Design review of a minibinder against pig ribonuclease T2

The target was ribonuclease T2 from Sus scrofa, an RNA-cleaving enzyme. Its binding site spanned helices and adjoining loops, where a nonpolar patch lay among exposed backbone groups and charged side chains.

Target sequence: HEWKKLIMVHHWPMTVCNEKNCEHPPDYWTIHGLWPDKSGECNRSWPFNPDEIKGLLPDMRLYWPDVLHSSPNHSVHFWRHEWEKHGTCAAQLDALNSQRKYFGKTLDLYKELALNSTLQKLGIKPSISYYQISDIKHALVGVYGVVPKVQCLPPKSGEKVQTLGQIELCLTRDLQLQDCPEPGLEICEDGPVFYPPPKE

Starting binder, 90 residues: MSRFERAKERLRREDPEFFEELERRFRAYLLRRGYARTEEEVDREVRRFLAFVALFLAAGEADDEELRRELRRSYSAFFASLDEEARRRR

Here is the predicted structure of the unmutated complex.
Amino acid sequence: HEWKKLIMVHHWPMTVCNEKNCEHPPDYWTIHGLWPDKSGECNRSWPFNPDEIKGLLPDMRLYWPDVLHSSPNHSVHFWRHEWEKHGTCAAQLDALNSQRKYFGKTLDLYKELALNSTLQKLGIKPSISYYQISDIKHALVGVYGVVPKVQCLPPKSGEKVQTLGQIELCLTRDLQLQDCPEPGLEICEDGPVFYPPPKE
Amino acid sequence: MSRFERAKERLRREDPEFFEELERRFRAYLLRRGYARTEEEVDREVRRFLAFVALFLAAGEADDEELRRELRRSYSAFFASLDEEARRRR
Repeated sequence: HEWKKLIMVHHWPMTVCNEKNCEHPPDYWTIHGLWPDKSGECNRSWPFNPDEIKGLLPDMRLYWPDVLHSSPNHSVHFWRHEWEKHGTCAAQLDALNSQRKYFGKTLDLYKELALNSTLQKLGIKPSISYYQISDIKHALVGVYGVVPKVQCLPPKSGEKVQTLGQIELCLTRDLQLQDCPEPGLEICEDGPVFYPPPKE
Repeated sequence: MSRFERAKERLRREDPEFFEELERRFRAYLLRRGYARTEEEVDREVRRFLAFVALFLAAGEADDEELRRELRRSYSAFFASLDEEARRRR
């Protein structure tokens, strides 16, 4: 087995859009992907087929959109990338061993984890005021019972504070929550963090 | 009855499955991290944790941002106390 755990990756659309132009980004955490901890096109003979997820499209467009491009057609390219790079590797598991199962189970996990309502219940909502990164981490530990991985963008030129980018929750091969490994590259620094609200 | 007790009772009544899952996860977290070793220690720390959750919910209903900031500070201190107690035991 080349991989040992899955990573459920959420990204904050306002932060994604601060790097690029977006017309109407969602104002809630959306799915980036469900990633084996080692990925890389595990089956090049298994291309993405949109017909396999036709019944999932309403949920896919809401919760797993291409944040950078608002057209529904652009999301197909995003989903193709996620399937071909990550889904083909995750398909080693019976629960994920088709495109419909991979995308469908990821949507189920997203809804079950309920990241948006979880943060809101513990008083963590987008704000012009800064949070301490530890406040966000402790809210997540309290609700999920596991150590998450939180990733930030460093301050841009002229800015003083990092920006909240991704929240990752780690899963066993049985799709049960587990601690993520100790922080490594692309993590948040201790101290303040900006959780940007939707643009006016 | 205190704001905490009222909020805790409301949480149990309105969403018992959420409350039970929250408690189960935090118990497992305490044991896995070595923050509590006996049933009494686990029960104590779970009770403290659930008190924070209830107060966060109450502060949210009241839309009281100053209370939420104070709770976040106290909640972080709670986690620091778990770390300190575990370190002292080694």

At the start, binder helices 2 and 3 covered the target's Lys121, Leu122 and the stretch from Val141 to Gly145, while binder Arg32 and Arg33 paired with target Asp179. Helix 4 lay against the target's Tyr131, Asp135 and His138. All structures and changes in binding were computed, not measured. Each design was compared with its parent, the best design up to that point.

1. Mutating tyrosine 29 to phenylalanine, leucine 71 to alanine and tyrosine 75 to phenylalanine was predicted to be harmful, and the parent stayed. On helix 4, Phe75 touched more of the target but lost the tyrosine's hydrogen bond to the backbone of target His138. Binder Arg72 also lost its salt bridge to target Asp135. Position 29 kept its contacts and position 71 had none, so the polar losses were a plausible cause, although shortening Leu71 might have loosened the binder itself.

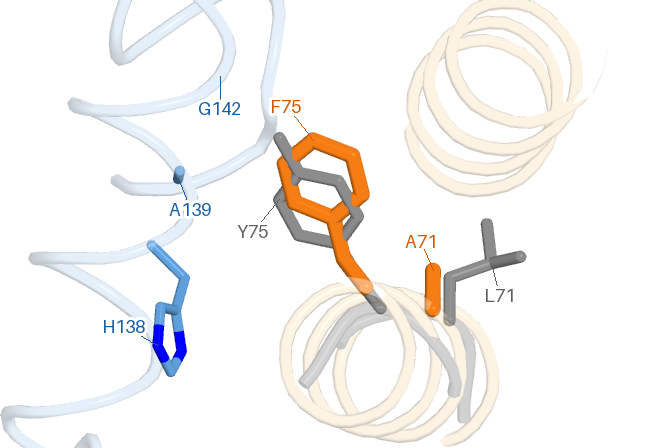
Tyrosine 75 to phenylalanine and leucine 71 to alanine, with old side chains gray, new ones orange, and target His138, Ala139 and Gly142 blue. Here and below, any dashes link polar atoms that lie close in one sampled model; the description keeps to bonds found in a majority of the models.

2. A design with arginine 72 to tyrosine, tyrosine 75 to phenylalanine and phenylalanine 79 to leucine, all on helix 4, ranked lower and was dropped. Tyr72 kept the hydrogen bond to the backbone of target Gly123 but had no charge to pair with target Asp135. Phe75 again gave up the bond to target His138, while Leu79 preserved the old contacts. The same two polar losses had now accompanied a decline twice, though neither was tested alone.

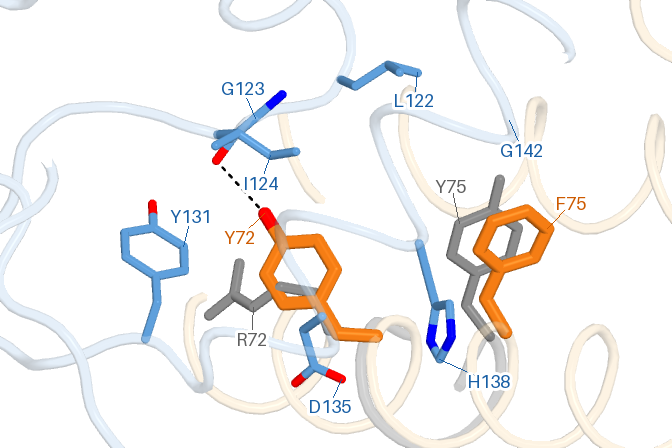
Arginine 72 to tyrosine and tyrosine 75 to phenylalanine, near target Gly123, Tyr131, Asp135 and His138.

3. Alanine 54 to glycine with alanine 58 to glutamate ranked far lower and was discarded. Neither helix 3 alanine had touched the target steadily, yet the new binder could not be placed on it reliably. Glycine can destabilize a helix and a new charge can disturb packing, so the damage may have been to the fold.

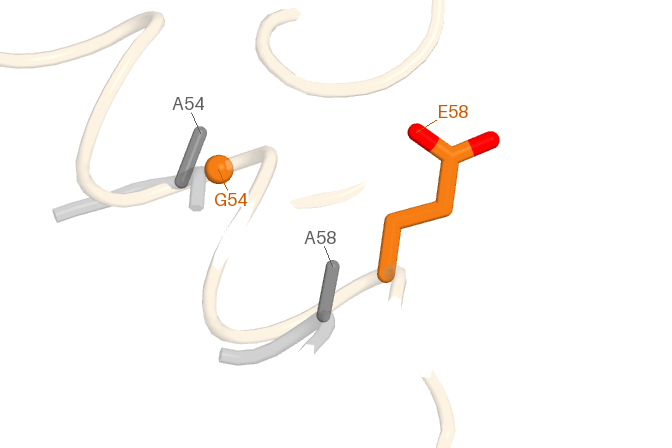
Alanine 54 to glycine and alanine 58 to glutamate, with the parent overlaid on the new pose and no target residue near enough to draw.

4. Changing phenylalanine 56 to methionine and leucine 57 to tryptophan on helix 3 was predicted to be harmful, so neither was kept. They still met target Leu122 and Lys121, respectively, and Trp57 added a backbone hydrogen bond to the latter. Elsewhere, binder Arg25, Arg72 and Phe79 lost interactions with target Val143, Asp135 and Val141, in that order, which may have outweighed the gains.

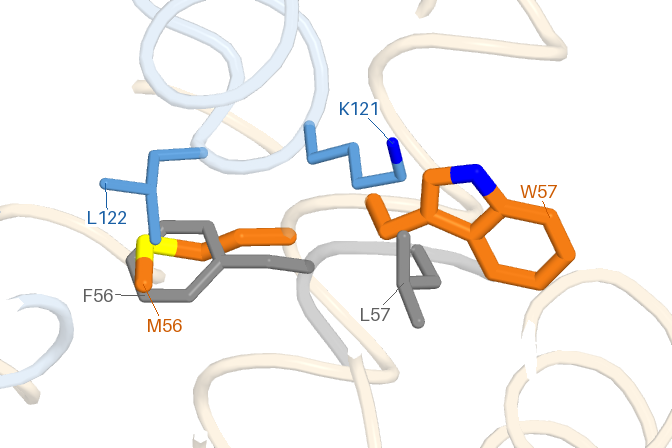
Phenylalanine 56 to methionine and leucine 57 to tryptophan, beside target Lys121 and Leu122.

5. With leucine 22 to alanine and glutamate 84 to arginine, the design ranked higher and became the parent. On helix 2, Leu22 had rested on target Val143, which alanine only grazed. Binder Phe18 now reached that valine, Asp15 met target Lys121, and Asp63 paired with target Lys125. The smaller residue perhaps let the helix settle differently, although Arg84, with no stable target contact, could also have contributed. The salt bridge from binder Arg72 disappeared here too, so it was evidently not essential.

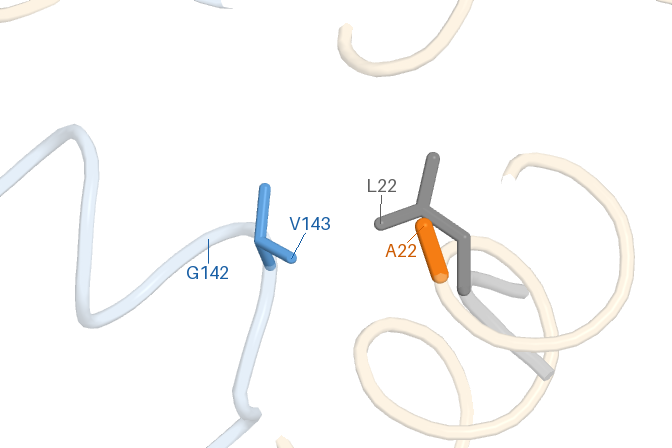
Leucine 22 to alanine, opposite target Gly142 and Val143.

6. The combination of alanine 58 to aspartate, glycine 60 to arginine and arginine 68 to tyrosine was predicted to be very harmful and was set aside. Of the original residues, only Arg68 had consistently touched the target, at Gly123. No trustworthy arrangement of the new complex emerged, so contacts could not explain the result.

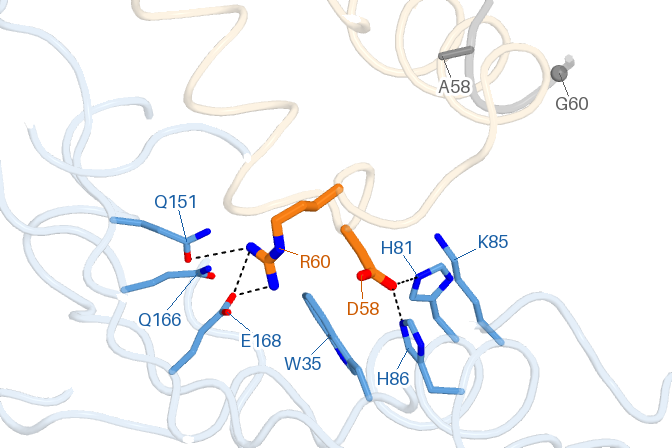
Alanine 58 to aspartate and glycine 60 to arginine, with the parent overlaid on the new pose near target Trp35, His81, Lys85 and His86.

7. Glycine 60 to arginine and arginine 68 to tyrosine, this time with aspartate 83 to glutamate, ranked slightly higher and were carried forward together. On helix 4, Tyr68 removed a positive charge near target Lys125 and hydrogen-bonded to the target backbone from Leu122 to Ile124. On helix 3, Arg60 bonded to target Gly123 and Tyr131 where glycine had made no contact, but brought its own charge near Lys125, possibly limiting the gain. Position 83 did not engage the target. The comparison pointed to Asp58 as the likely problem in design 6.

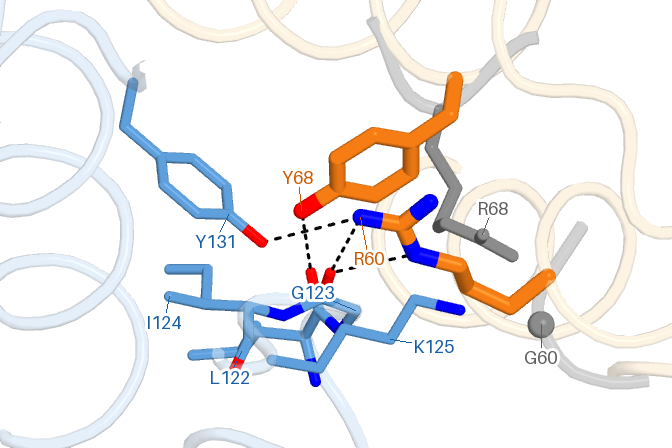
Arginine 68 to tyrosine and glycine 60 to arginine, with target Leu122 through Lys125 and Tyr131.

8. Valine 42 to alanine, leucine 55 to glycine and tyrosine 75 to arginine were together predicted to be helpful, giving a new parent. Arg75 traded the tyrosine's bond to the backbone of target His138 for one to the backbone of target Leu122. A long hydrogen-bond donor may have suited this position in a way phenylalanine could not. Binder Ala22, Phe26 and Phe49 also gained nonpolar contacts. The two helix 3 mutations made no steady contact but might have altered the fit, so the credit could not be assigned.

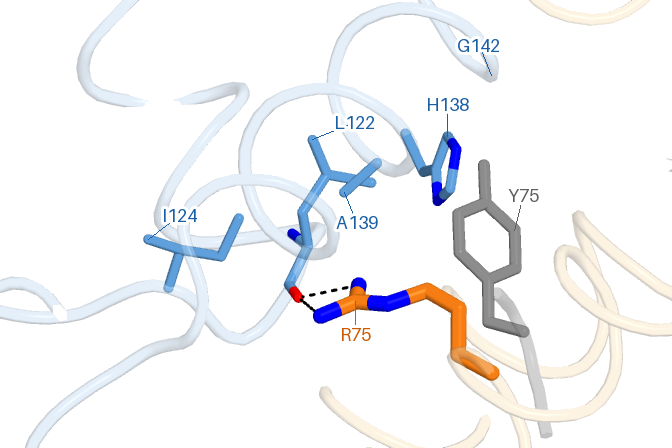
Tyrosine 75 to arginine, among target Leu122, Ile124, His138, Ala139 and Gly142.

9. The design carrying glutamate 40 to alanine, arginine 69 to glutamate and arginine 87 to alanine ranked slightly lower and was not retained. None of these positions engaged the target before or after. Binder Arg33 lost its salt bridge to target Asp179 and Tyr68 lost a hydrogen bond to target Tyr131, suggesting an indirect effect.

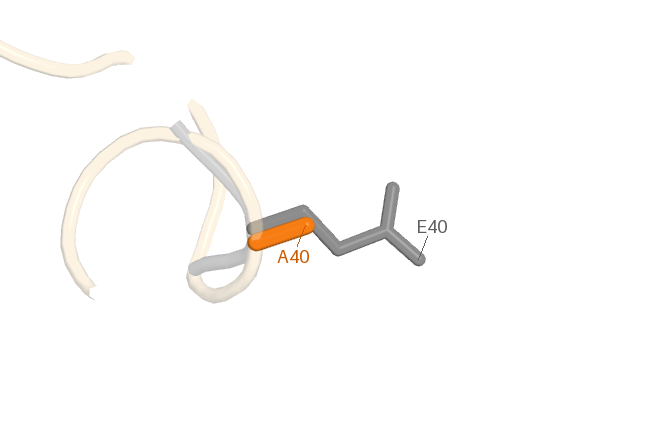
Glutamate 40 to alanine, with no target residue close enough to show.

10. Lysine 8 to arginine with arginine 60 to glutamine was predicted to be harmless, but no improvement, and the parent stood. Position 8 on helix 1 made no contact. Arg60 by now only leaned on target Gln120, which the glutamine scarcely reached, so that contact appeared to matter little.

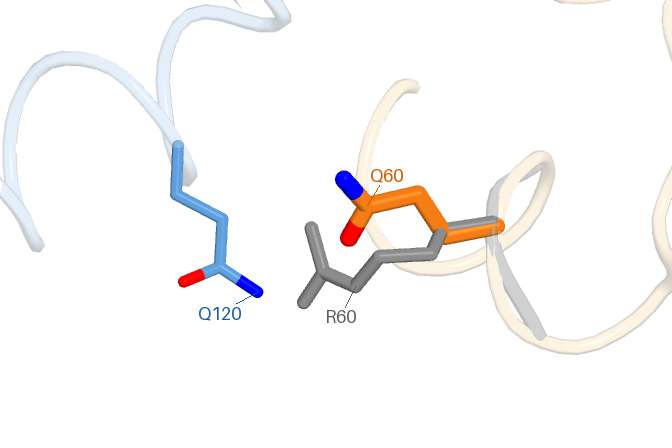
Arginine 60 to glutamine, near target Gln120.

11. Mutating leucine 67 to phenylalanine and glutamate 85 to alanine lowered the rank, and both were dropped. Neither helix 4 position touched the target steadily, but binder Tyr68 and Arg72 lost hydrogen bonds to target Tyr131 and the Tyr130 backbone, respectively. The bulkier Phe67 may have nudged the helix away from that loop.

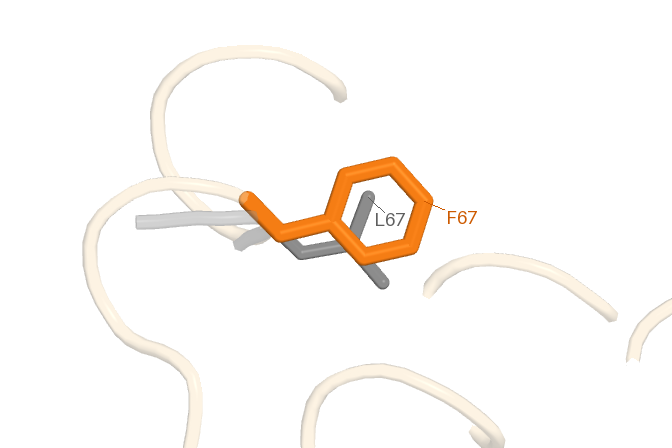
Leucine 67 to phenylalanine, with no target residue within drawing range.

12. Glutamate 65 to glycine and serine 76 to histidine left the rank about level, and the parent was kept. Gly65 gave up a salt bridge to target Lys125, while His76, further along helix 4, preserved the serine's hydrogen bond to target Asp135 and also pressed against it. Either both effects were small or they cancelled.

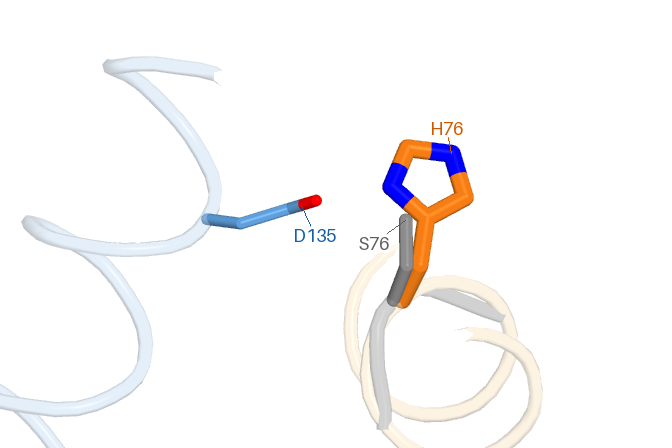
Serine 76 to histidine, beside target Asp135.

13. Arginine 33 to lysine, alanine 58 to glutamate and serine 81 to glycine were predicted to be neutral and were not adopted. On helix 2, Lys33 maintained the salt bridge to target Asp179, suggesting that either positive side chain would serve. The other positions made no contact. The tolerance of Glu58 cast suspicion on Gly54 in design 3, although the parents differed.

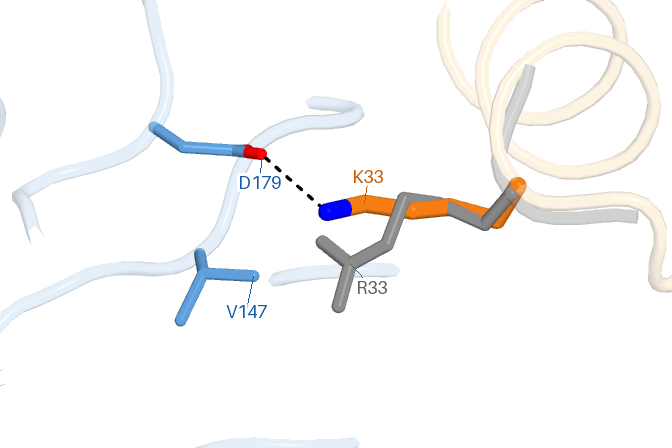
Arginine 33 to lysine, with target Val147 and Asp179.

14. On helix 2, phenylalanine 18 to tryptophan, alanine 22 to valine and phenylalanine 26 to serine ranked lower and were rejected. Trp18 and Val22 kept the old contacts, and Trp18 added a hydrogen bond to target Thr118. Phe26, however, had covered target Val141 and Gly142, whereas serine only brushed the glycine. Losing that cover was a likely cause, though extra bulk at 18 and 22 could not be excluded.

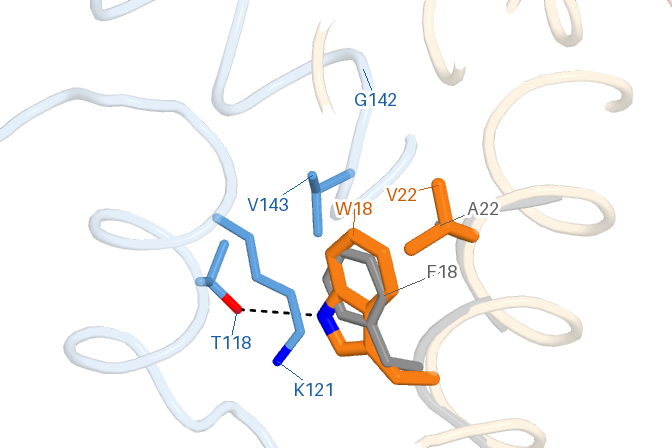
Phenylalanine 18 to tryptophan and alanine 22 to valine, facing target Thr118, Lys121, Gly142 and Val143.

15. Serine 2 to threonine with threonine 38 to serine ranked about the same, leaving the parent in place. Both were conservative loop mutations without target contacts. Binder Tyr68 lost hydrogen bonds to target Gly123 and Tyr131 at no evident cost, a caution against blaming designs 9 and 11 on the Tyr131 bond alone.

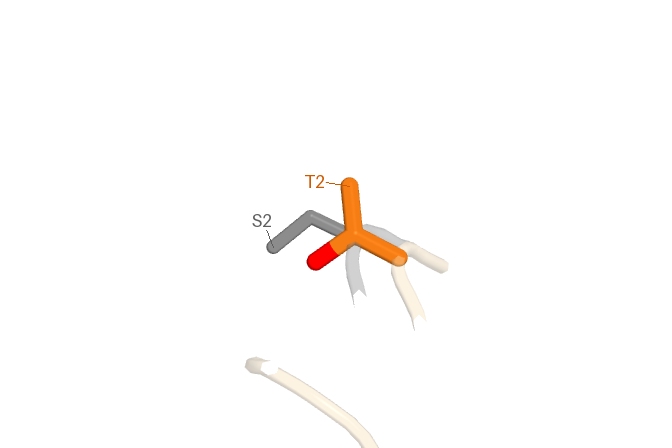
Serine 2 to threonine, with no target residue near enough to appear.

Design 8 was the best overall. It combined the mutations of designs 5, 7 and 8, ranked far higher than the start, and had a confidently predicted interface.

Final binder: MSRFERAKERLRREDPEFFEEAERRFRAYLLRRGYARTEEEADREVRRFLAFVAGFLAAREADDEELYRELRRSRSAFFASLEREARRRR

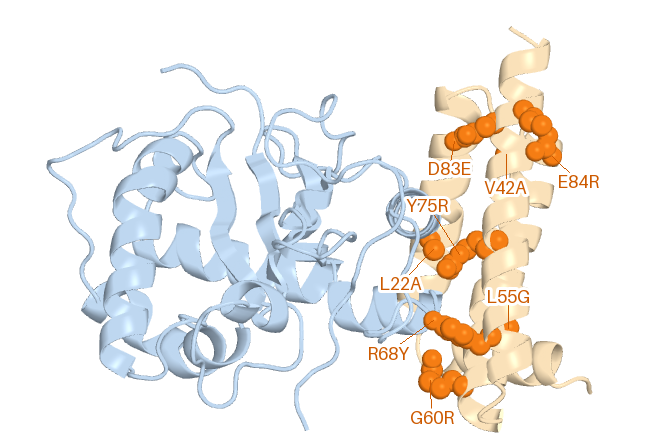
The final complex, with the target pale blue, the binder pale orange and side chains that differ from the start as orange spheres.

The predictions favored nonpolar cover over target Leu122 and Val141 to Val143, supplied by binder Phe18, Phe26, Phe49 and Phe56, with a small residue at 22. They also favored side chains able to hydrogen-bond to exposed target backbone: Arg75 to Leu122, Tyr68 to Gly123 and Arg72 to Tyr130. At the rim, the best design set positive residues at 32 and 33 against target Asp179 and a hydrogen-bonding residue at 76 against target Asp135, while positions 60 and 65 appeared tolerant. The predictions disfavored designs with phenylalanine at 75, serine at 26, or methionine at 56 together with tryptophan at 57. Outside the interface, binder Gly54, Asp58 and Phe67 were the main suspects. Because every design changed several residues, these preferences for individual positions remained inferences.